# Editing a minibinder against Pseudobutyrivibrio amidophosphoribosyltransferase

Target sequence: MTKLLKTIINSAVELLYPKQCMSCGKVLLKIEKEFGFCHLCIKEVKFVGGNSCMRCGKPIADSIDEFCNQCQEKKHYFEQNKGIFIYDGAMKKSMYQFKYANKRRFAEKYGKYAYEKYGKWIENNKIEAIIPVPMHKKKMKRRGYNQAEVFANQLSKMTKIPVAKDVIIRDRETVAMKQLRGAKRKKNLLNAFKVTENIVQFRKVLVVDDIYTTGTTIDEISKALKGGGITEVYSLCICIGKCD

Starting binder: SKEEDVRELRKFGDDIFKEVRKKFPPREVAEDIFEELLEIGDNTGNERVKKLVEEIIMRTIEILFEKKRELLKKQQ

The predicted pose of the binder on its target:
Amino acid sequence: MTKLLKTIINSAVELLYPKQCMSCGKVLLKIEKEFGFCHLCIKEVKFVGGNSCMRCGKPIADSIDEFCNQCQEKKHYFEQNKGIFIYDGAMKKSMYQFKYANKRRFAEKYGKYAYEKYGKWIENNKIEAIIPVPMHKKKMKRRGYNQAEVFANQLSKMTKIPVAKDVIIRDRETVAMKQLRGAKRKKNLLNAFKVTENIVQFRKVLVVDDIYTTGTTIDEISKALKGGGITEVYSLCICIGKCD
Amino acid sequence: SKEEDVRELRKFGDDIFKEVRKKFPPREVAEDIFEELLEIGDNTGNERVKKLVEEIIMRTIEILFEKKRELLKKQQ
């Protein structure tokens, strides 16, 4: 296939389907296209600032503290988690569309923000593979794609770090059965993940997901990865949410 | 055969034109159509198939713009 044909297709699609605000859906002005949000919604986008927990990346109100209260009390299996946005305001609307309204193309802009903010952090930690959090099979049939995977693919394109999507799988019996009873406990995620045989080729990995809340999912994956021979696990989520 | 491949692709192209003329597709559907056509062209050794893929893509684009203009006129 020639590059000219692909260029013609891309140009036509951009003219036929104007870019829209990732929060409200308004057609973007030329200057707004760089941000992915209209000028009103960008004001409601909250980025994770410099004063954040050195373990989990959650905002800290008191600049004296290095760690949030939860990370002071609880040891995590991961080395560090980072988040791009606060899960609030415009980002709640954006993430809803990304999950439920087939707006998988939002991952392109999320990936650009991730790379701009954390590309050097990824390089400095010498990350060897990007591992998306696996999705339950039932959710995959309903949504049509794994949000963590499409985000991982975009980050991989910019960092040149490969995606290893079949390294971790969900244990259907542990997670799905307990969720059906309506009990949402930390124990329900214990042993929720299994490691495949090809994990041992990596020492340092980056786990990616859409939203970080309590860190339970990242911890369980980190525990499984380290049990399989990984020495350091880092994570990067699109949003950091509240623990409630 | 090479001739059967061309016939099947022409039928596929006609189905695309019919569906696009019926309803202006969402972006993701249009992108999937173009990706499938590009894959057919990249995986074939048949030069007639490659040329027909290009023709179908260009015609699909043309129809999409025609449908877009029709939608914009109705909104005025």
């Amino acid at each position: 296939m020639t590059k000219l044909l692909k260029t013609i297709i891309n140009s036509a699609v951009e003219l036929l389907y104007p870019k829209q605000c990732m929060s409200c859906g308004k057609v973007l002005l030329k200057i707004e296209k760089e941000f992915g949000f209209c000028h009103l919604c960008i004001k409601e986008v909250k980025f994770v600032g410099g004063n954040s927990c050195m373990r989990c990346g959650k905002p800290i109100a008191d600049s004296i503290d290095e760690f949030c209260n939860q990370c002071q009390e609880k040891k995590h299996y991961f080395e560090q988690n980072k988040g791009i946005f606060i899960y609030d305001g415009a980002m709640k609307k954006s993430m809803y569309q990304f999950k439920y309204a087939n707006k998988r193309r939002f991952a392109e802009k999320y990936g650009k923000y991730a790379y701009e903010k954390y590309g050097k952090w990824i390089e400095n930690n010498k990350i060897e593979a990007i591992i998306p959090v696996p999705m339950h099979k039932k959710k995959m049939k309903r949504r049509g794609y794994n949000q963590a995977e499409v985000f991982a693919n975009q980050l991989s394109k910019m960092t040149k770090i490969p995606v290893a999507k079949d390294v971790i799988i969900r244990d259907r019996e542990t997670v799905a059965m307990k969720q059906l009873r309506g009990a949402k406990r930390k124990k329900n995620l214990l042993n929720a993940f299994k490691v495949t045989e090809n994990i041992v080729q990596f020492r340092k990995v980056l786990v990616v997901d859409d939203i970080y809340t309590t860190g339970t999912t990242i911890d369980e994956i980190s525990k499984a990865l380290k049990g399989g021979g990984i020495t350091e696990v880092y994570s990067l989520c699109i949003c950091i949410g509240k623990c409630d | 055969s090479k001739e059967e491949d061309v016939r099947e692709l022409r039928k596929f192209g006609d189905d695309i034109f019919k569906e696009v003329r019926k309803k202006f597709p969402p972006r993701e559907v249009a992108e999937d159509i173009f990706e499938e056509l590009l894959e057919i062209g990249d995986n074939t050794g048949n030069e007639r198939v490659k040329k027909l893929v290009e023709e179908i893509i260009m015609r699909t684009i043309e129809i999409l713009f025609e449908k877009k203009r029709e939608l914009l006129k109705k909104q005025q």

All structures and binding outcomes here were computed, with no affinity measurements behind them.

Design 1. The starting binder received F24Y, V29D and E31L. Loop residue F24 had touched target L16 and Y17; on helix 2, V29 had no stable partner and E31 formed a salt bridge with target R105. The design was a better predicted binder and became the incumbent. Y24 hydrogen-bonded to the target L16 backbone, D29 grazed target N102, and L31 lay against target V13 and R105. Binder D32 gained a salt bridge to that arginine, perhaps letting position 31 add nonpolar contact at little electrostatic cost.

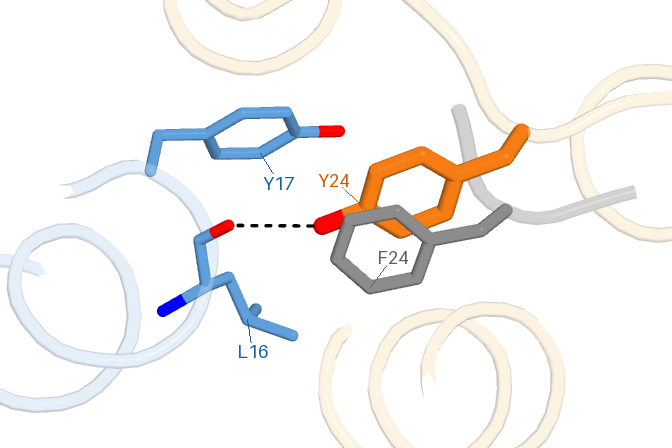
F24Y beside target L16 and Y17, with the old side chain gray, the new one orange and target residues blue. In every panel, a dashed line is a polar contact in that particular model; the text follows the consensus of the predictions, so the two can differ.

Design 2. Y24L, L38Y and E54W followed. Y24 had contacted target L16 and Y17, L38 target L5, K6 and I9, and helix 3's E54 target L5. This combination outperformed the incumbent in silico and replaced it. L24 kept only target Y17, Y38 met target M1 and K6, and W54 covered target L4, L5 and I8. An indole plausibly suited that hydrophobic patch better than a carboxylate, though no edit was isolated.

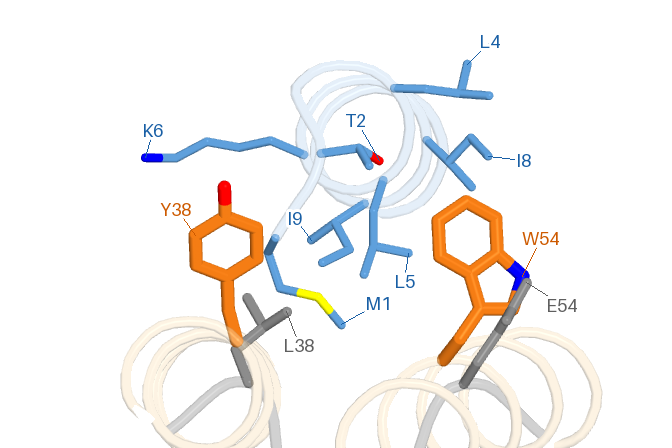
L38Y and E54W with target M1, L4, L5, K6, I8 and I9.

Design 3. The edits were P26Y, L31K and E35L. Loop residue P26 had grazed target Y17, L31 touched target V13 and R105, and E35 paired with that arginine. The calculation strongly disfavored the design. Y26 reached target N102, but K31 brought positive charge near target R105, which lost its salt bridges to binder positions 32 and 35. Poorer charge matching was a likely cause.

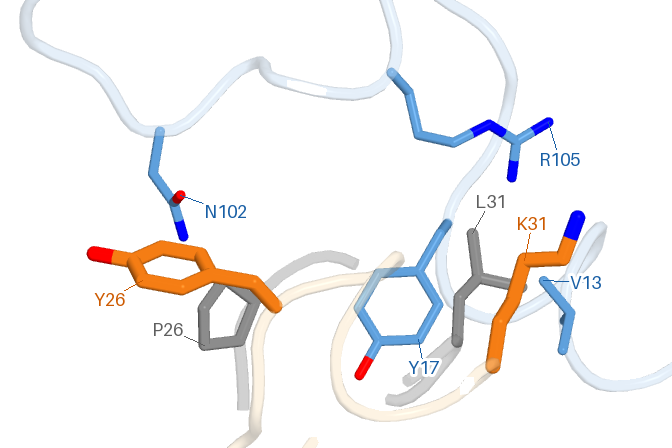
L31K and P26Y with target V13, Y17, N102 and R105.

Design 4. I61A shortened a helix 3 residue that had rested against target A12. It came out behind in the prediction. A61 had no lasting contact, and binder W54 lost target L4 and I8. The small target alanine probably needed a longer partner to fill the space between the helices.

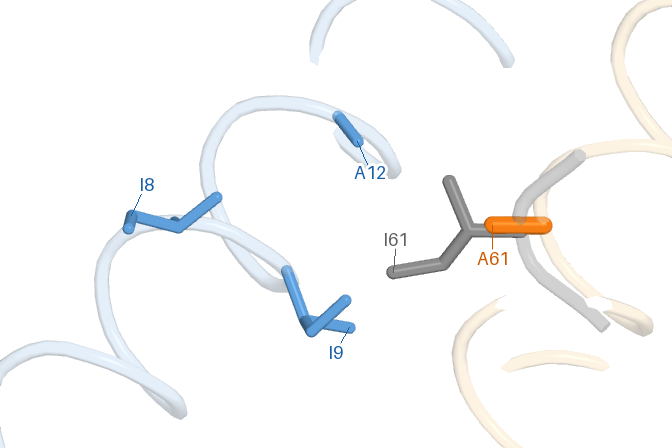
I61A with target I8, I9 and A12.

Design 5. L31F put an aromatic ring where leucine had touched target V13 and R105. The result was a poorer predicted binder. F31 retained both partners, so the contacts did not explain the decline.

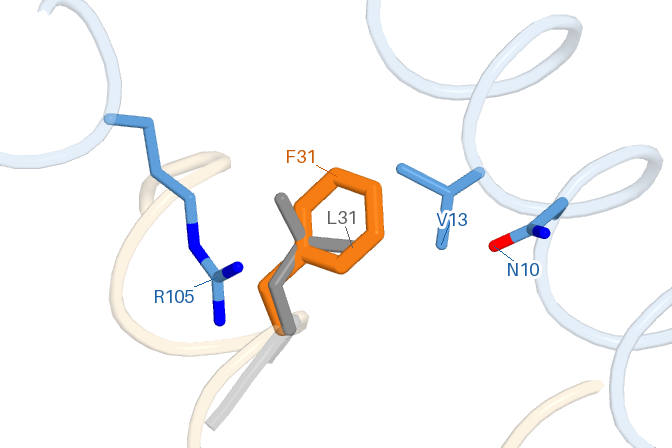
L31F with target N10, V13 and R105.

Design 6. L24G, F34W and I61V were combined. L24 had touched target Y17, helix 2's F34 target I9 and V13, and I61 target A12. The design underperformed badly in silico. No reliable binding arrangement emerged, leaving no contacts to interpret. A looser loop, a bulkier ring or a shorter side chain could each have contributed.

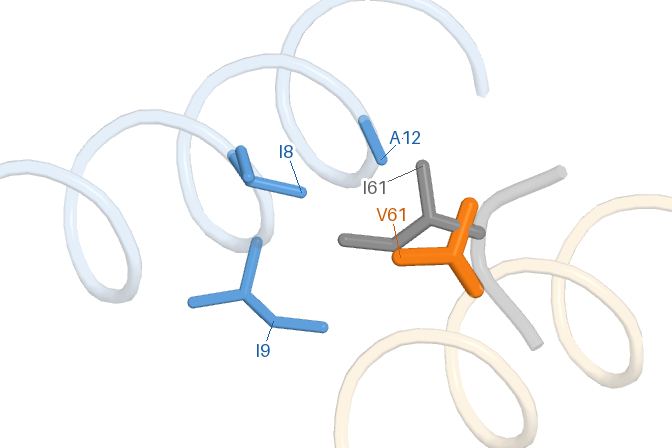
I61V with target I8, I9 and A12.

Design 7. Next came E28Q, L31R and I61M. On helix 2, E28 had lain along target K103, R104 and R105, with a backbone hydrogen bond to R104; L31 had touched target V13 and R105, and I61 target A12. The set was predicted to be very damaging. M61 added target I8 and I9, and R31 hydrogen-bonded to target N10. However, Q28 only grazed target R104, which lost its salt bridges to binder D29 and D32. Removing an acid and adding a base probably suited this positive patch poorly.

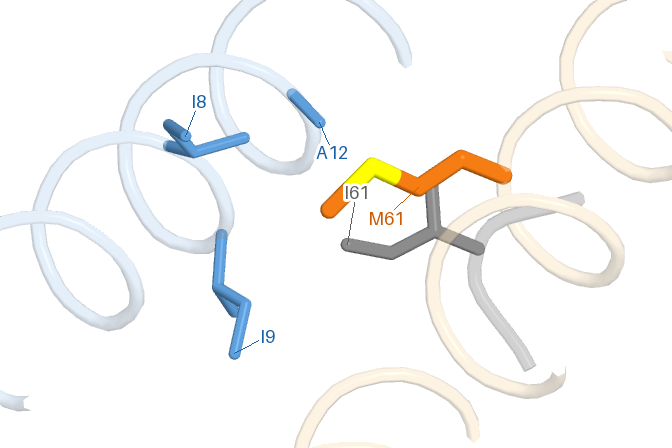
I61M with target I8, I9 and A12.

Design 8. This design carried L31A, D32M and F65Y. L31 had contacted target V13 and R105, D32 had bridged target R104 and R105, and helix 3's F65 had covered target A12, L15 and L16. It came out far behind in the prediction. A31 and M32 made no persistent contacts, and Y65 kept only target L16. The loss of both charge pairing and nonpolar contact was the likely reason.

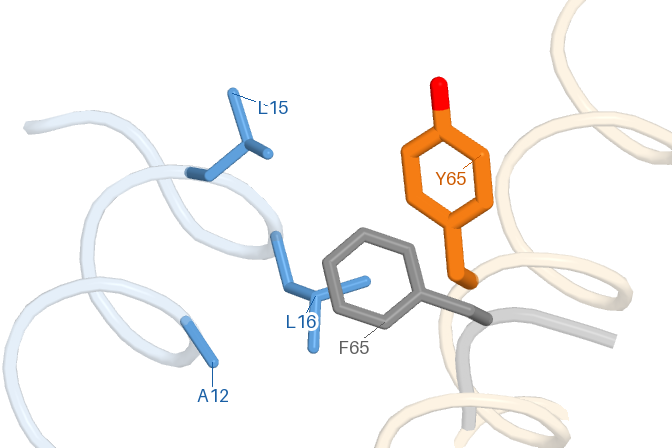
F65Y with target A12, L15 and L16.

Design 9. E28R reversed the charge of the residue lying along target K103, R104 and R105. The calculation disfavored it. R28 sat near the like-charged target R104, which lost its salt bridge to binder D29. Repulsion probably compounded the loss of the glutamate's contacts.

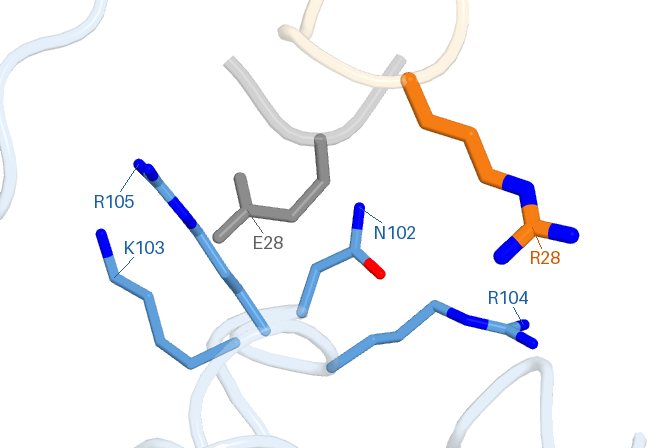
E28R with target N102, K103, R104 and R105.

Design 10. L24K, R27K and K68F were made together. L24 and helix 2's R27 had touched target Y17, while helix 3's K68 hydrogen-bonded to the target L16 backbone. The design was a much poorer predicted binder. K24 took up a hydrogen bond to that backbone, K27 paired with target E14, and F68 touched target L16 and P18. But the binder shifted, and its E28 left target K103 and R104, a loss the new contacts apparently could not offset.

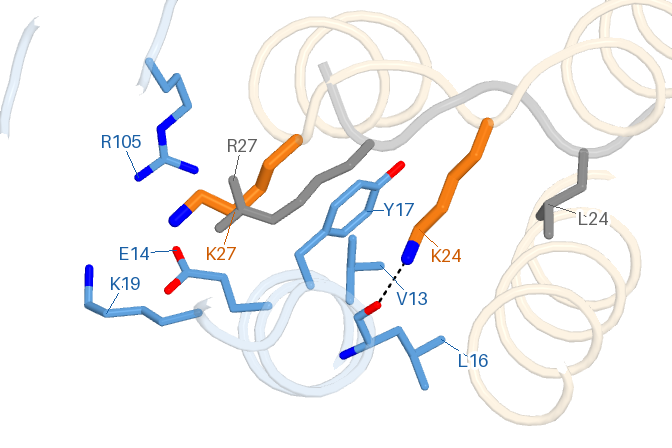
R27K and L24K with target V13, E14, L16, Y17, K19 and R105.

Design 11. E28W placed a large neutral ring where glutamate had met target K103, R104 and R105. It underperformed in silico. W28 touched only target N102, and binder D29 again lost target R104. Since a neutral replacement also fell behind, the glutamate's own charge and fit seemed to matter.

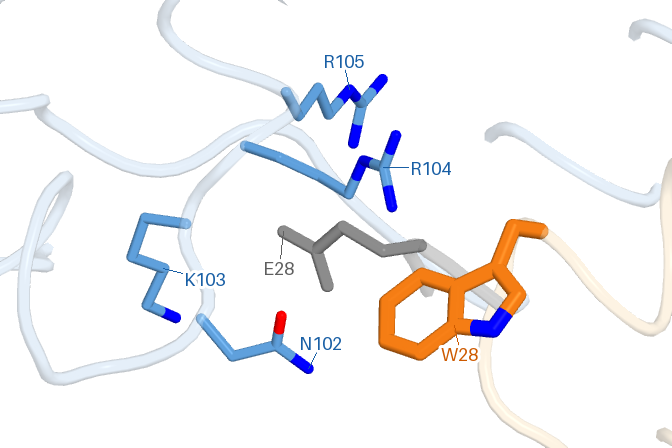
E28W with target N102, K103, R104 and R105.

Design 12. L64I moved the branch point of a helix 3 side chain that had touched target L16. The edit was predicted to be damaging. I64 kept that partner and added target Y17, but binder L31, F34 and W54 lost target V13, I9 and L4, respectively. Branching nearer the backbone may have altered how the helices sat on the target.

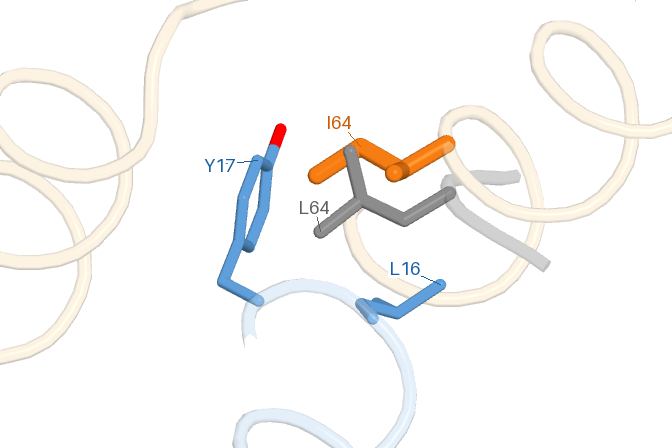
L64I with target L16 and Y17.

Design 13. D29V, L31E and Y38L restored starting residues. D29 had paired with target R104, L31 touched target V13 and R105, and Y38 target M1 and K6. The calculation heavily disfavored this combination. L38 recovered target L5 and I9, but V29 found no partner. E31 paired with target R105 while binder D32 and E35 lost it, suggesting that an acid here competed with its neighbors.

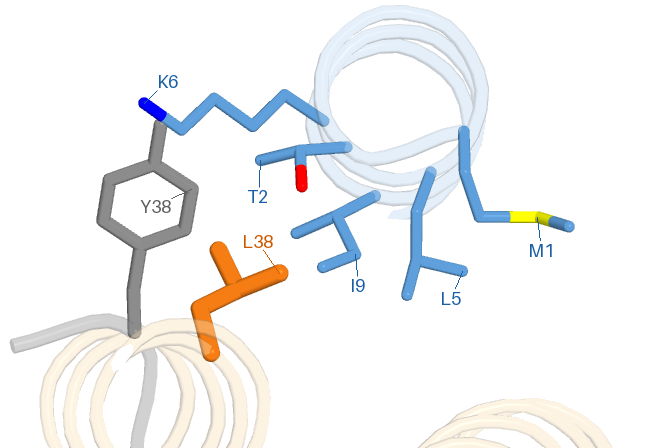
Y38L with target M1, L5, K6 and I9.

Design 14. The edits were D32Y, W54N and I61Y. D32 had bridged target R104 and R105, W54 covered target L4, L5 and I8, and I61 touched target A12. The design fell far behind in the prediction. Its placement was too uncertain to assign contacts. Lost charge, lost hydrophobic surface and crowding were all possible causes.

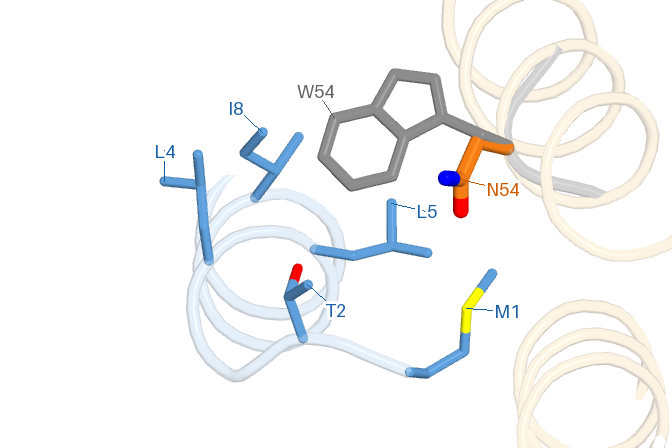
W54N, overlaid on the earlier design's pose, with target M1, L4, L5 and I8.

Design 15. Y38F, K50L and I57A were combined. Y38 had touched target M1 and K6; on helix 3, K50 had no regular partner and I57 contacted target L5 and I9. The set was predicted to be tolerated, roughly matching the incumbent, which stayed. F38 met target L5, K6 and I9, L50 reached target M1, and A57 kept the isoleucine's partners. Added contacts may have balanced the smaller side chain.

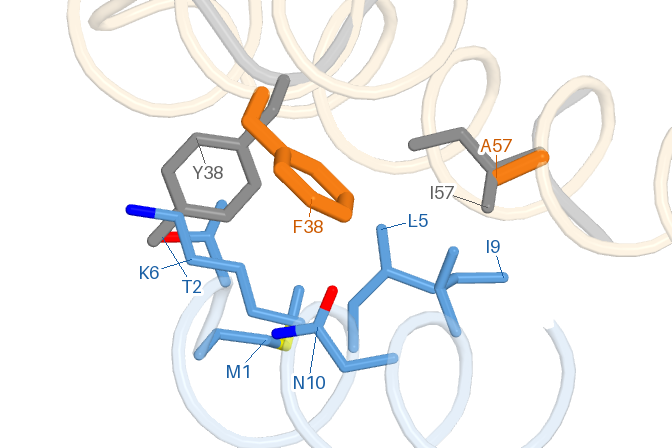
Y38F and I57A with target M1, L5, K6 and I9.

Design 16. P26M replaced the loop proline that had only brushed target Y17. The edit was predicted to be advantageous and was carried into a new incumbent. M26 lay against target N102 and K103. Its long, flexible side chain probably extended the interface onto this loop while leaving the nearby salt bridges intact.

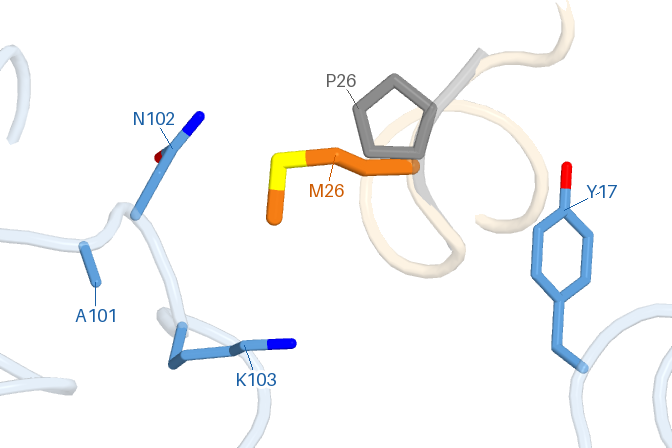
P26M with target Y17, A101, N102 and K103.

Design 17. L24P, F34M and Y38F were applied to that incumbent. L24 had grazed target Y17, F34 contacted target I9 and V13, and Y38 target K6. The design was a poorer predicted binder. P24 still grazed target Y17 and F38 added target I9, but M34 made only faint contact, and binder W54 and M58 lost target I8. Looser hydrophobic packing was a plausible cause, though no single edit could be blamed.

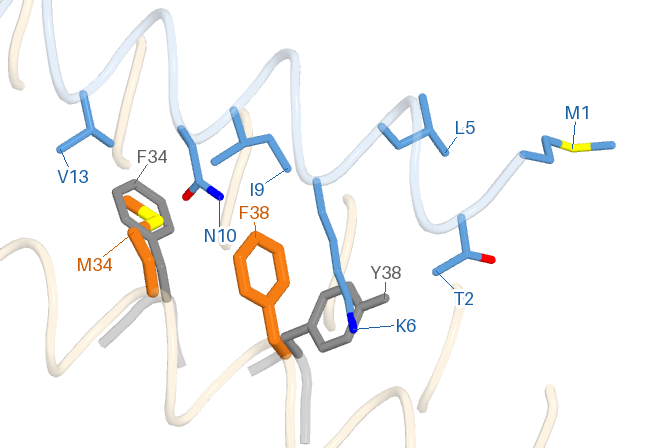
Y38F and F34M with target L5, K6, I9 and V13.

Design 16 was the overall best, carrying F24L, P26M, V29D, E31L, L38Y and E54W. It was a far better predicted binder than the start, with a confidently modelled interface.

Final binder: SKEEDVRELRKFGDDIFKEVRKKLPMREDALDIFEELYEIGDNTGNERVKKLVWEIIMRTIEILFEKKRELLKKQQ

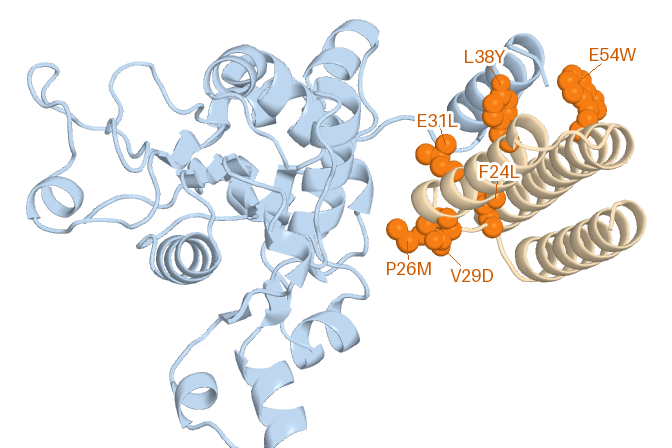
The final complex, with the target pale blue, the binder pale orange and side chains that differ from the start as orange spheres.

The predictions favored a binder that covered the target's N-terminal helix with nonpolar side chains: W54 over target L4, L5 and I8, F34 over I9 and V13, I61 against A12, and L64 and F65 around L16. Binder L31 linked this surface to target R105. Shape mattered, since F31, A61 and I64 each fell behind as single edits, whereas positions 38, 50 and 57 tolerated a joint change.

Opposite target R104 and R105, the calculation favored acids at binder positions 28, 29, 32 and 35, with the clearest evidence for E28. Methionine at 26 added contact with target N102 and K103, while binder P25 and K68 hydrogen-bonded to target Y17 and L16. The predictions argued against removing those acids, placing positive charge at 28 or 31, or gaining local contacts at the expense of the wider fit.